The binder covers a surface made mostly of loops on serine/threonine-protein kinase B from Cyanobacteriota, where aromatic side chains lie among glycines and lysines. All structures and outcomes here are computed rather than measured, so real binding may differ.

Target sequence, possibly a single domain: MDAKELIRLYNSGQRYFPAANLVRVKLIAAYLPGINLWGADLRRANLAKAKLWGADLSHANLANANLTRANLSGVKLNQANLRGAKLNLAKFYGADFTGAYYDDSTRFSRGFDPESRNMQKF

Starting antibody Fv: VH: QVQLQQSGPEVVKPGASVKMSCKASGYEDDDDVTHWVRQKPGQGLDWIGYIQPENGDTDYDEKFKGKATLTSDTSTSTAYMELSSLRSEDTAVYYCARFDSQSDSGVGFGYWGQGTLVTVSS VL: DIVMTQSPDSLAVSLGERVTMNCKSSQSLALSSGKLSALAWYQQKPGQSPKLLIYWGSIRDSGVPDRFSGSGSGTDFTLTISSVQAEDVAVYYCQQFKRGHTFGGGTKLEIK

The prefixes H: and L: mark the binder's heavy and light chains, and residues without a prefix belong to the target. Numbering is sequential along each chain.

## Variant 1

H:Gln52 touches Ala29 and hydrogen-bonds to its backbone, while L:Ser32 grazes Gly54, Ala55, Asp56 and Lys76. What does H:Gln52Ile + L:Ser32Ala do?

Predicted affinity is higher than at the start, and both edits are kept. The isoleucine gives up the hydrogen bond but rests against Ala29 and Tyr31, H:Phe99 also reaches Tyr31, and L:Ala32 meets Lys76. Added nonpolar contact probably helps, though either edit could be responsible.

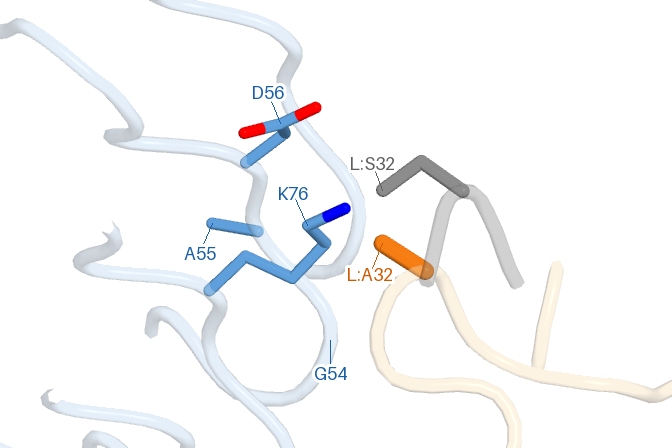
L:Ser32Ala with Gly54, Ala55, Asp56 and Lys76, showing the old side chain in gray, the new in orange and target residues in blue. Here and below, any dashes link polar atoms that lie close in one sampled model; the text counts only contacts that most of the models share.

## Variant 2

H:Tyr50 lies against Tyr31, and L:Leu31 against Gly54. How does H:Tyr50Phe + L:Leu31Gly compare with the best design so far?

It has lower predicted affinity and is dropped. Phenylalanine still contacts Tyr31, but glycine hardly reaches Gly54. Although L:Ala32 and L:Phe97 gain backbone hydrogen bonds, these apparently cannot make up for removing the leucine side chain, the tyrosine hydroxyl or both.

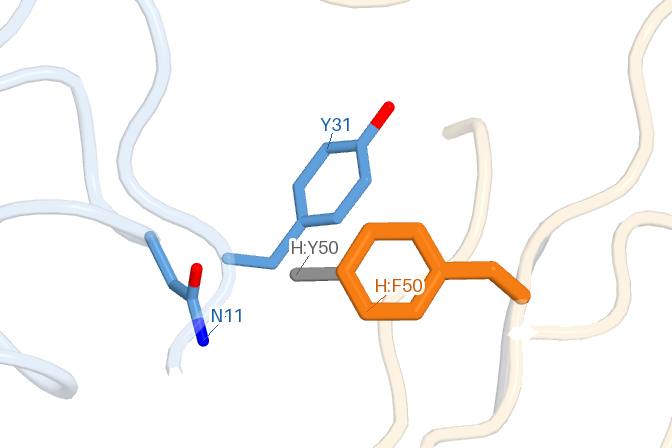
H:Tyr50Phe beside Asn11 and Tyr31.

## Variant 3

The backbone of H:Gly106 hydrogen-bonds to Asn71, and L:Leu36 touches Tyr93. What follows from H:Gly106Asp + L:Leu36Val?

With higher predicted affinity, this becomes the best design so far. Aspartate keeps the backbone bond, adds a hydrogen bond to Asn71 and forms a salt bridge with Lys91. Valine still touches Tyr93. Nearby, L:Leu31 gains contact with Trp53 and Gly74, L:Ser33 bonds backbone to backbone with Gly74, and L:Ala32 leaves Lys76. Both the charge pairing and a closer fit of the light-chain loop may contribute.

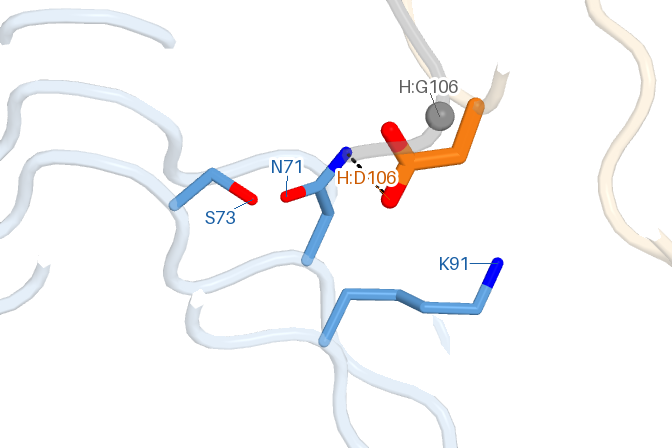
H:Gly106Asp among Asn71, Ser73 and Lys91.

## Variant 4

H:Asp32 forms a salt bridge with Lys51. L:Ser33 hydrogen-bonds to the backbones of Gly74 and Gly94 and touches Ala95. How does H:Asp32Tyr + L:Ser33Asp fare?

Predicted affinity is much lower, so neither edit stays. Tyrosine finds no lasting contact. The new aspartate pairs with Lys76 but sits near the negative Asp96, and L:Leu31 loses Trp53 and Gly74. Losing both the Lys51 bridge and the serine's hydrogen bonds is the likely cost.

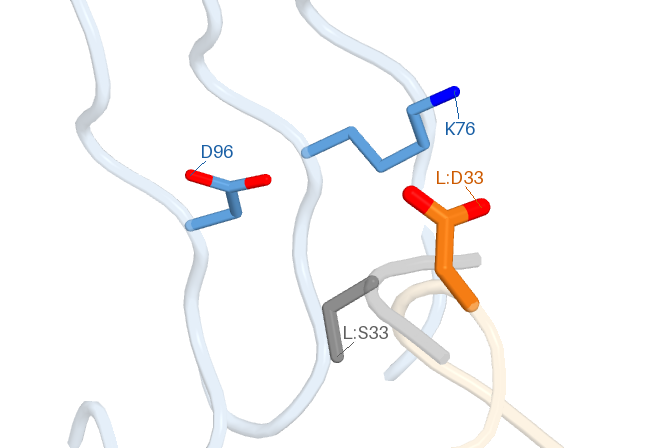
L:Ser33Asp near Lys76 and Asp96, with the old binder overlaid on the new pose.

## Variant 5

L:Ala32 rests against Asp56, and L:Ser33 holds the backbones of Gly74 and Gly94. What happens with L:Ala32Ser + L:Ser33Asp?

The pair lowers predicted affinity and is discarded. L:Ser32 takes over a hydrogen bond to Gly94, and salt bridges join L:Asp33 to Lys76 and L:Lys35 to Asp96. However, the bonds to Gly74 vanish, L:Leu31 again loses Trp53 and Gly74, and L:Asp33 again lies near Asp96. The loop's close fit seems to be worth more than the extra salt bridges.

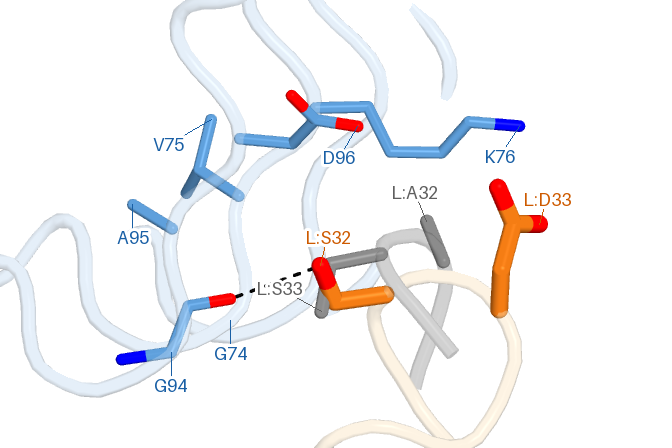
L:Ala32Ser + L:Ser33Asp near Gly74, Lys76, Gly94 and Asp96, with the old binder overlaid on the new pose.

## Variant 6

Salt bridges link H:Glu28 to Arg69 and H:Asp29 to Lys49. What is the effect of H:Glu28Val + H:Asp29Gly?

Predicted affinity is about the same, and the edits are not adopted. Neither new residue holds a contact, and H:Asn55 loses its hydrogen bond to Ile28. These bridges may add little, perhaps because water competes for them and H:Glu54 can also pair with Lys49.

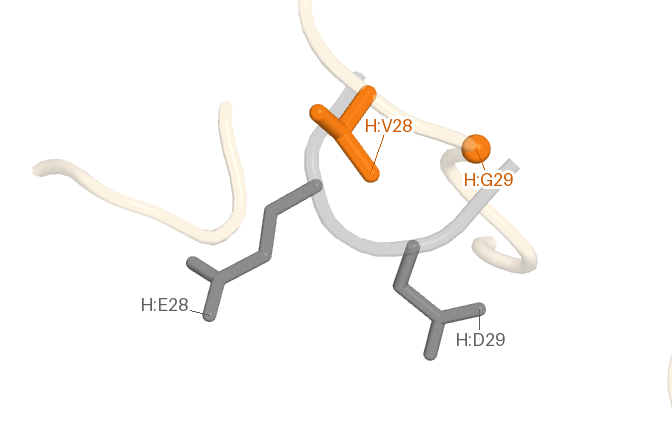
H:Glu28Val + H:Asp29Gly, with no target residue near enough to draw.

## Variant 7

H:Asp106 engages Asn71 and Lys91, while L:Ile59 leans on Tyr93. Where does H:Asp106Gln + L:Ile59Met lead?

It leads to lower predicted affinity and is set aside. Methionine still meets Tyr93. Glutamine touches Lys91 and keeps the backbone bond to Asn71, but loses the salt bridge and the side-chain hydrogen bond. H:Ser103 also releases Lys91, while H:Asp31 gains a bridge to Lys49. This suggests that negative charge matters at H:106, although the methionine may share the blame.

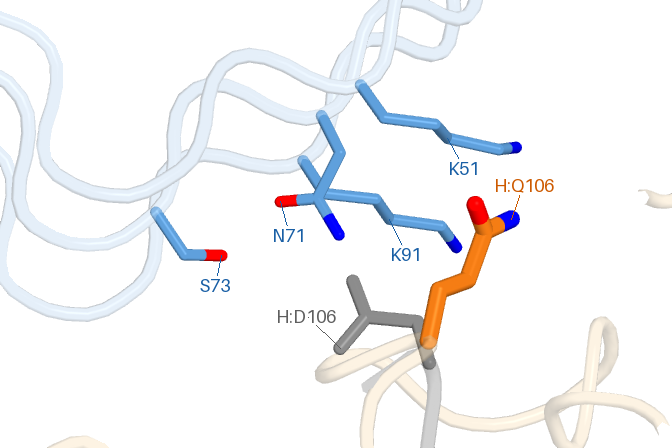
H:Asp106Gln with Lys51, Asn71, Ser73 and Lys91.

## Variant 8

H:Tyr50 contacts Tyr31, and H:Val107 contacts Trp53. How does the design respond to H:Tyr50Lys + H:Val107Gln?

Its predicted affinity is lower, so the old residues remain. Lysine still lies against Tyr31, but glutamine makes no stable contact. H:Phe99 loses Tyr31 and H:Asn55 loses Ile28, although H:Asp57 gains a hydrogen bond to Asn11. Flexible polar side chains probably cover these aromatic rings less well.

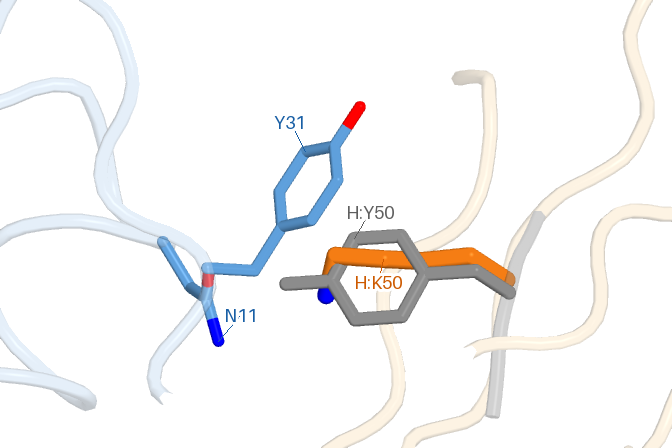
H:Tyr50Lys beside Asn11 and Tyr31.

## Variant 9

H:Thr58 only brushes Asn11, and H:Gly108 has no consistent contact with the target. What comes of H:Thr58Ser + H:Gly108Ala?

Predicted affinity is higher, and both edits carry forward. Serine still brushes Asn11, alanine gains no contact, and H:Ser103 loses its backbone bond to Lys91. The contacts do not explain the gain. One possibility is that alanine, being less flexible than glycine, steadies its loop.

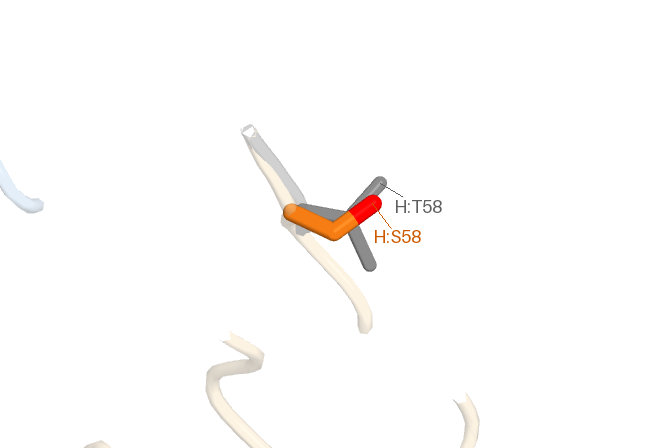
H:Thr58Ser, with no target residue close enough to show.

## Variant 10

H:Asp104 grazes Lys91 and Tyr93, and L:Ile59 sits against Tyr93. What does H:Asp104Glu + L:Ile59Asn bring?

There is little change in predicted affinity, and the best design so far stands. Glutamate stays at the fringe of the interface, while asparagine hydrogen-bonds to Tyr93. Tyrosine offers both a ring and a hydroxyl, so a polar contact may substitute for a nonpolar one here.

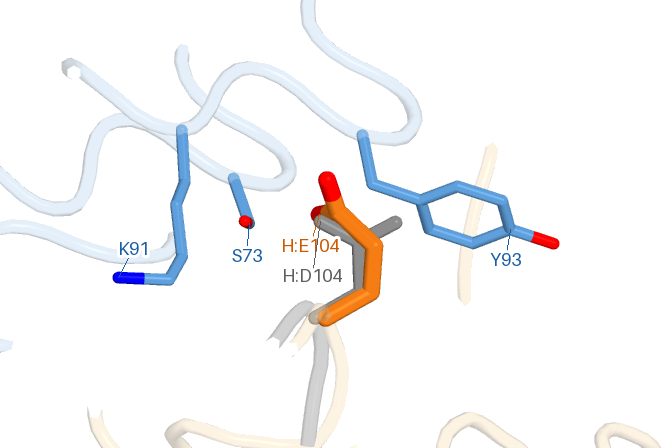
H:Asp104Glu near Ser73, Lys91 and Tyr93.

## Variant 11

L:Leu31 fits against Trp53, Gly54 and Gly74, and L:Trp56 covers Ser73 and Tyr93. How does L:Leu31Ile + L:Trp56Asp turn out?

Predicted affinity is much lower, and the variant is dropped. Its placement on the target is too uncertain for new contacts to be read. Replacing a large ring with a small charged group is the likelier cause, but isoleucine's different branching could also hurt.

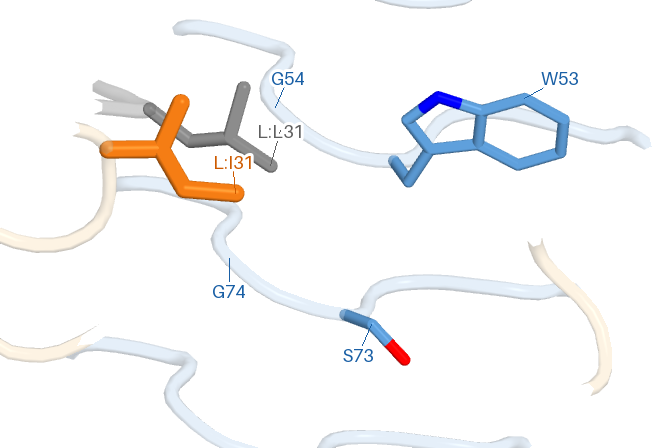
L:Leu31Ile with Trp53, Gly54, Ser73 and Gly74, the variant overlaid on the earlier design's pose.

## Variant 12

H:Asp104 lightly touches Lys91 and Tyr93, and L:His101 hydrogen-bonds to Tyr31. What results from H:Asp104Glu + L:His101Asn?

Predicted affinity holds roughly level, and neither edit is kept. Glutamate again makes only marginal contact, asparagine loses the bond to Tyr31, and H:Val33 slips off that ring. The histidine's hydrogen bond appears dispensable.

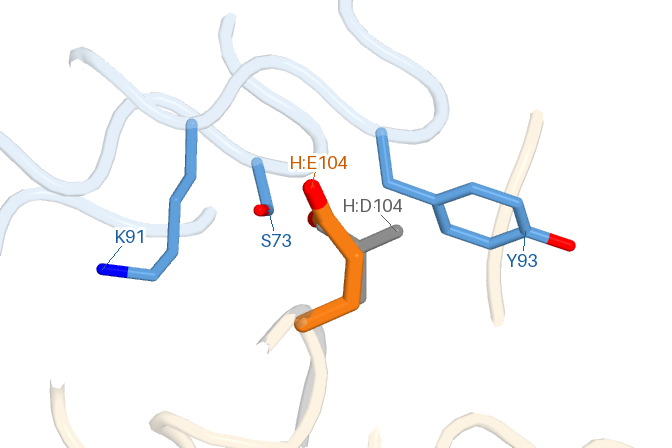
H:Asp104Glu alongside Ser73, Lys91 and Tyr93.

## Variant 13

H:Asp32 pairs with Lys51, and L:Ser33 nestles among Gly74, Gly94 and Ala95. What about H:Asp32Gln + L:Ser33Leu?

Much lower predicted affinity rules this pair out. Glutamine scarcely reaches Lys51, leucine only skims Lys76 and Asp96, and L:Leu31 loses Trp53 and Gly74. Leucine is uncharged, so the problem common to the L:Ser33 replacements is probably the loss of a small hydrogen-bonding side chain. The fall is larger when H:Asp32 changes too, suggesting that its bridge also matters, though no variant isolates it.

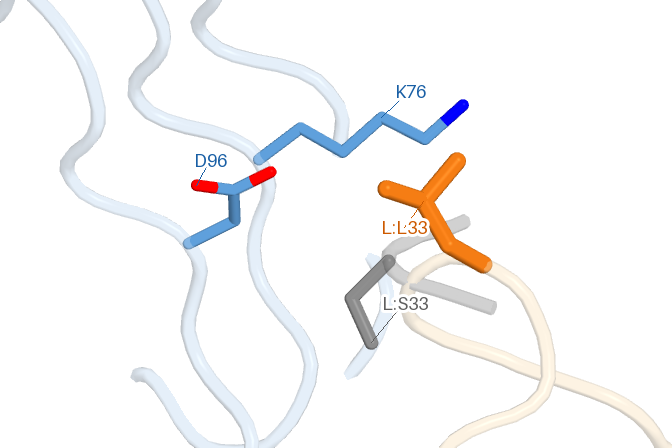
L:Ser33Leu near Lys76 and Asp96, with the old binder overlaid on the new pose.

## Variant 14

L:Phe97 lies against Trp53 and makes a backbone hydrogen bond to it, while L:His101 bonds to Tyr31. How does L:Phe97Tyr + L:His101Asn compare?

Predicted affinity is essentially unchanged, so the edits are left out. Tyrosine preserves both interactions with Trp53, asparagine only grazes Tyr31, and H:Asn55 gains a bond to the backbone of Ala29. Either aromatic ring seems to serve at L:97.

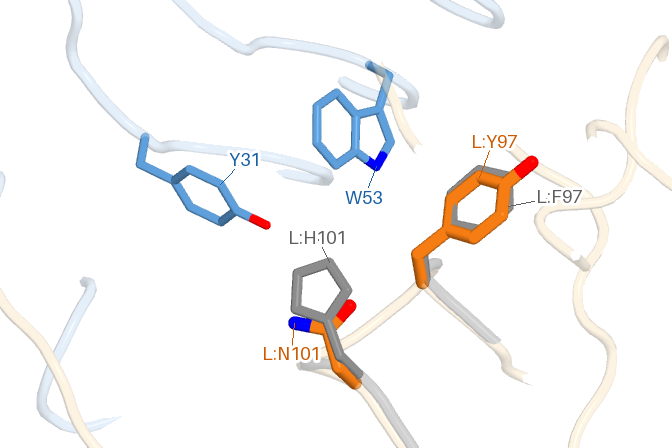
L:Phe97Tyr + L:His101Asn with Tyr31 and Trp53.

## What the predictions favor

The best design overall is variant 9, which carries H:Gln52Ile + H:Thr58Ser + H:Gly106Asp + H:Gly108Ala + L:Ser32Ala + L:Leu36Val. Its predicted affinity is much higher than that of the starting design, and its interface is modelled with confidence.

Its sequence: VH: QVQLQQSGPEVVKPGASVKMSCKASGYEDDDDVTHWVRQKPGQGLDWIGYIIPENGDSDYDEKFKGKATLTSDTSTSTAYMELSSLRSEDTAVYYCARFDSQSDSDVAFGYWGQGTLVTVSS VL: DIVMTQSPDSLAVSLGERVTMNCKSSQSLALASGKVSALAWYQQKPGQSPKLLIYWGSIRDSGVPDRFSGSGSGTDFTLTISSVQAEDVAVYYCQQFKRGHTFGGGTKLEIK

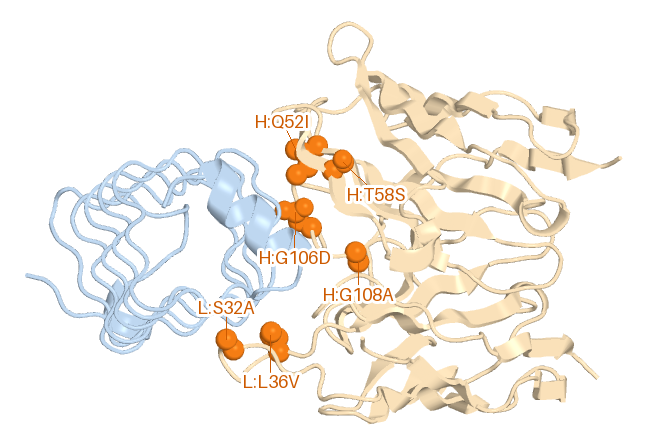
The whole final complex, with the target in pale blue, the binder in pale orange and side chains that differ from the start as orange spheres.

Because the edits come in pairs, preferences at single positions are inferences. The predictions favor nonpolar and aromatic cover for the target's rings: H:Tyr50, H:Ile52 and H:Phe99 on Tyr31; H:Phe99, H:Val107, L:Leu31 and an aromatic L:97 on Trp53; and L:Val36 and L:Trp56 on Tyr93. They also favor aspartates at H:32, facing Lys51, and at H:106, which in the final design bridges Lys51 and Lys91 and hydrogen-bonds to Asn71. At L:33 they favor serine, small enough to fit against the backbones of Gly74 and Gly94 and bond to them.

H:28, H:29, H:104, L:59 and L:101 appear tolerant of the replacements tried. The changes to avoid are removing the negative charges facing Lys51 and Lys91, placing a bulky or acidic residue at L:33, stripping the side chain from L:Leu31, and putting charged or strongly polar residues in place of H:Tyr50, H:Val107 or L:Trp56.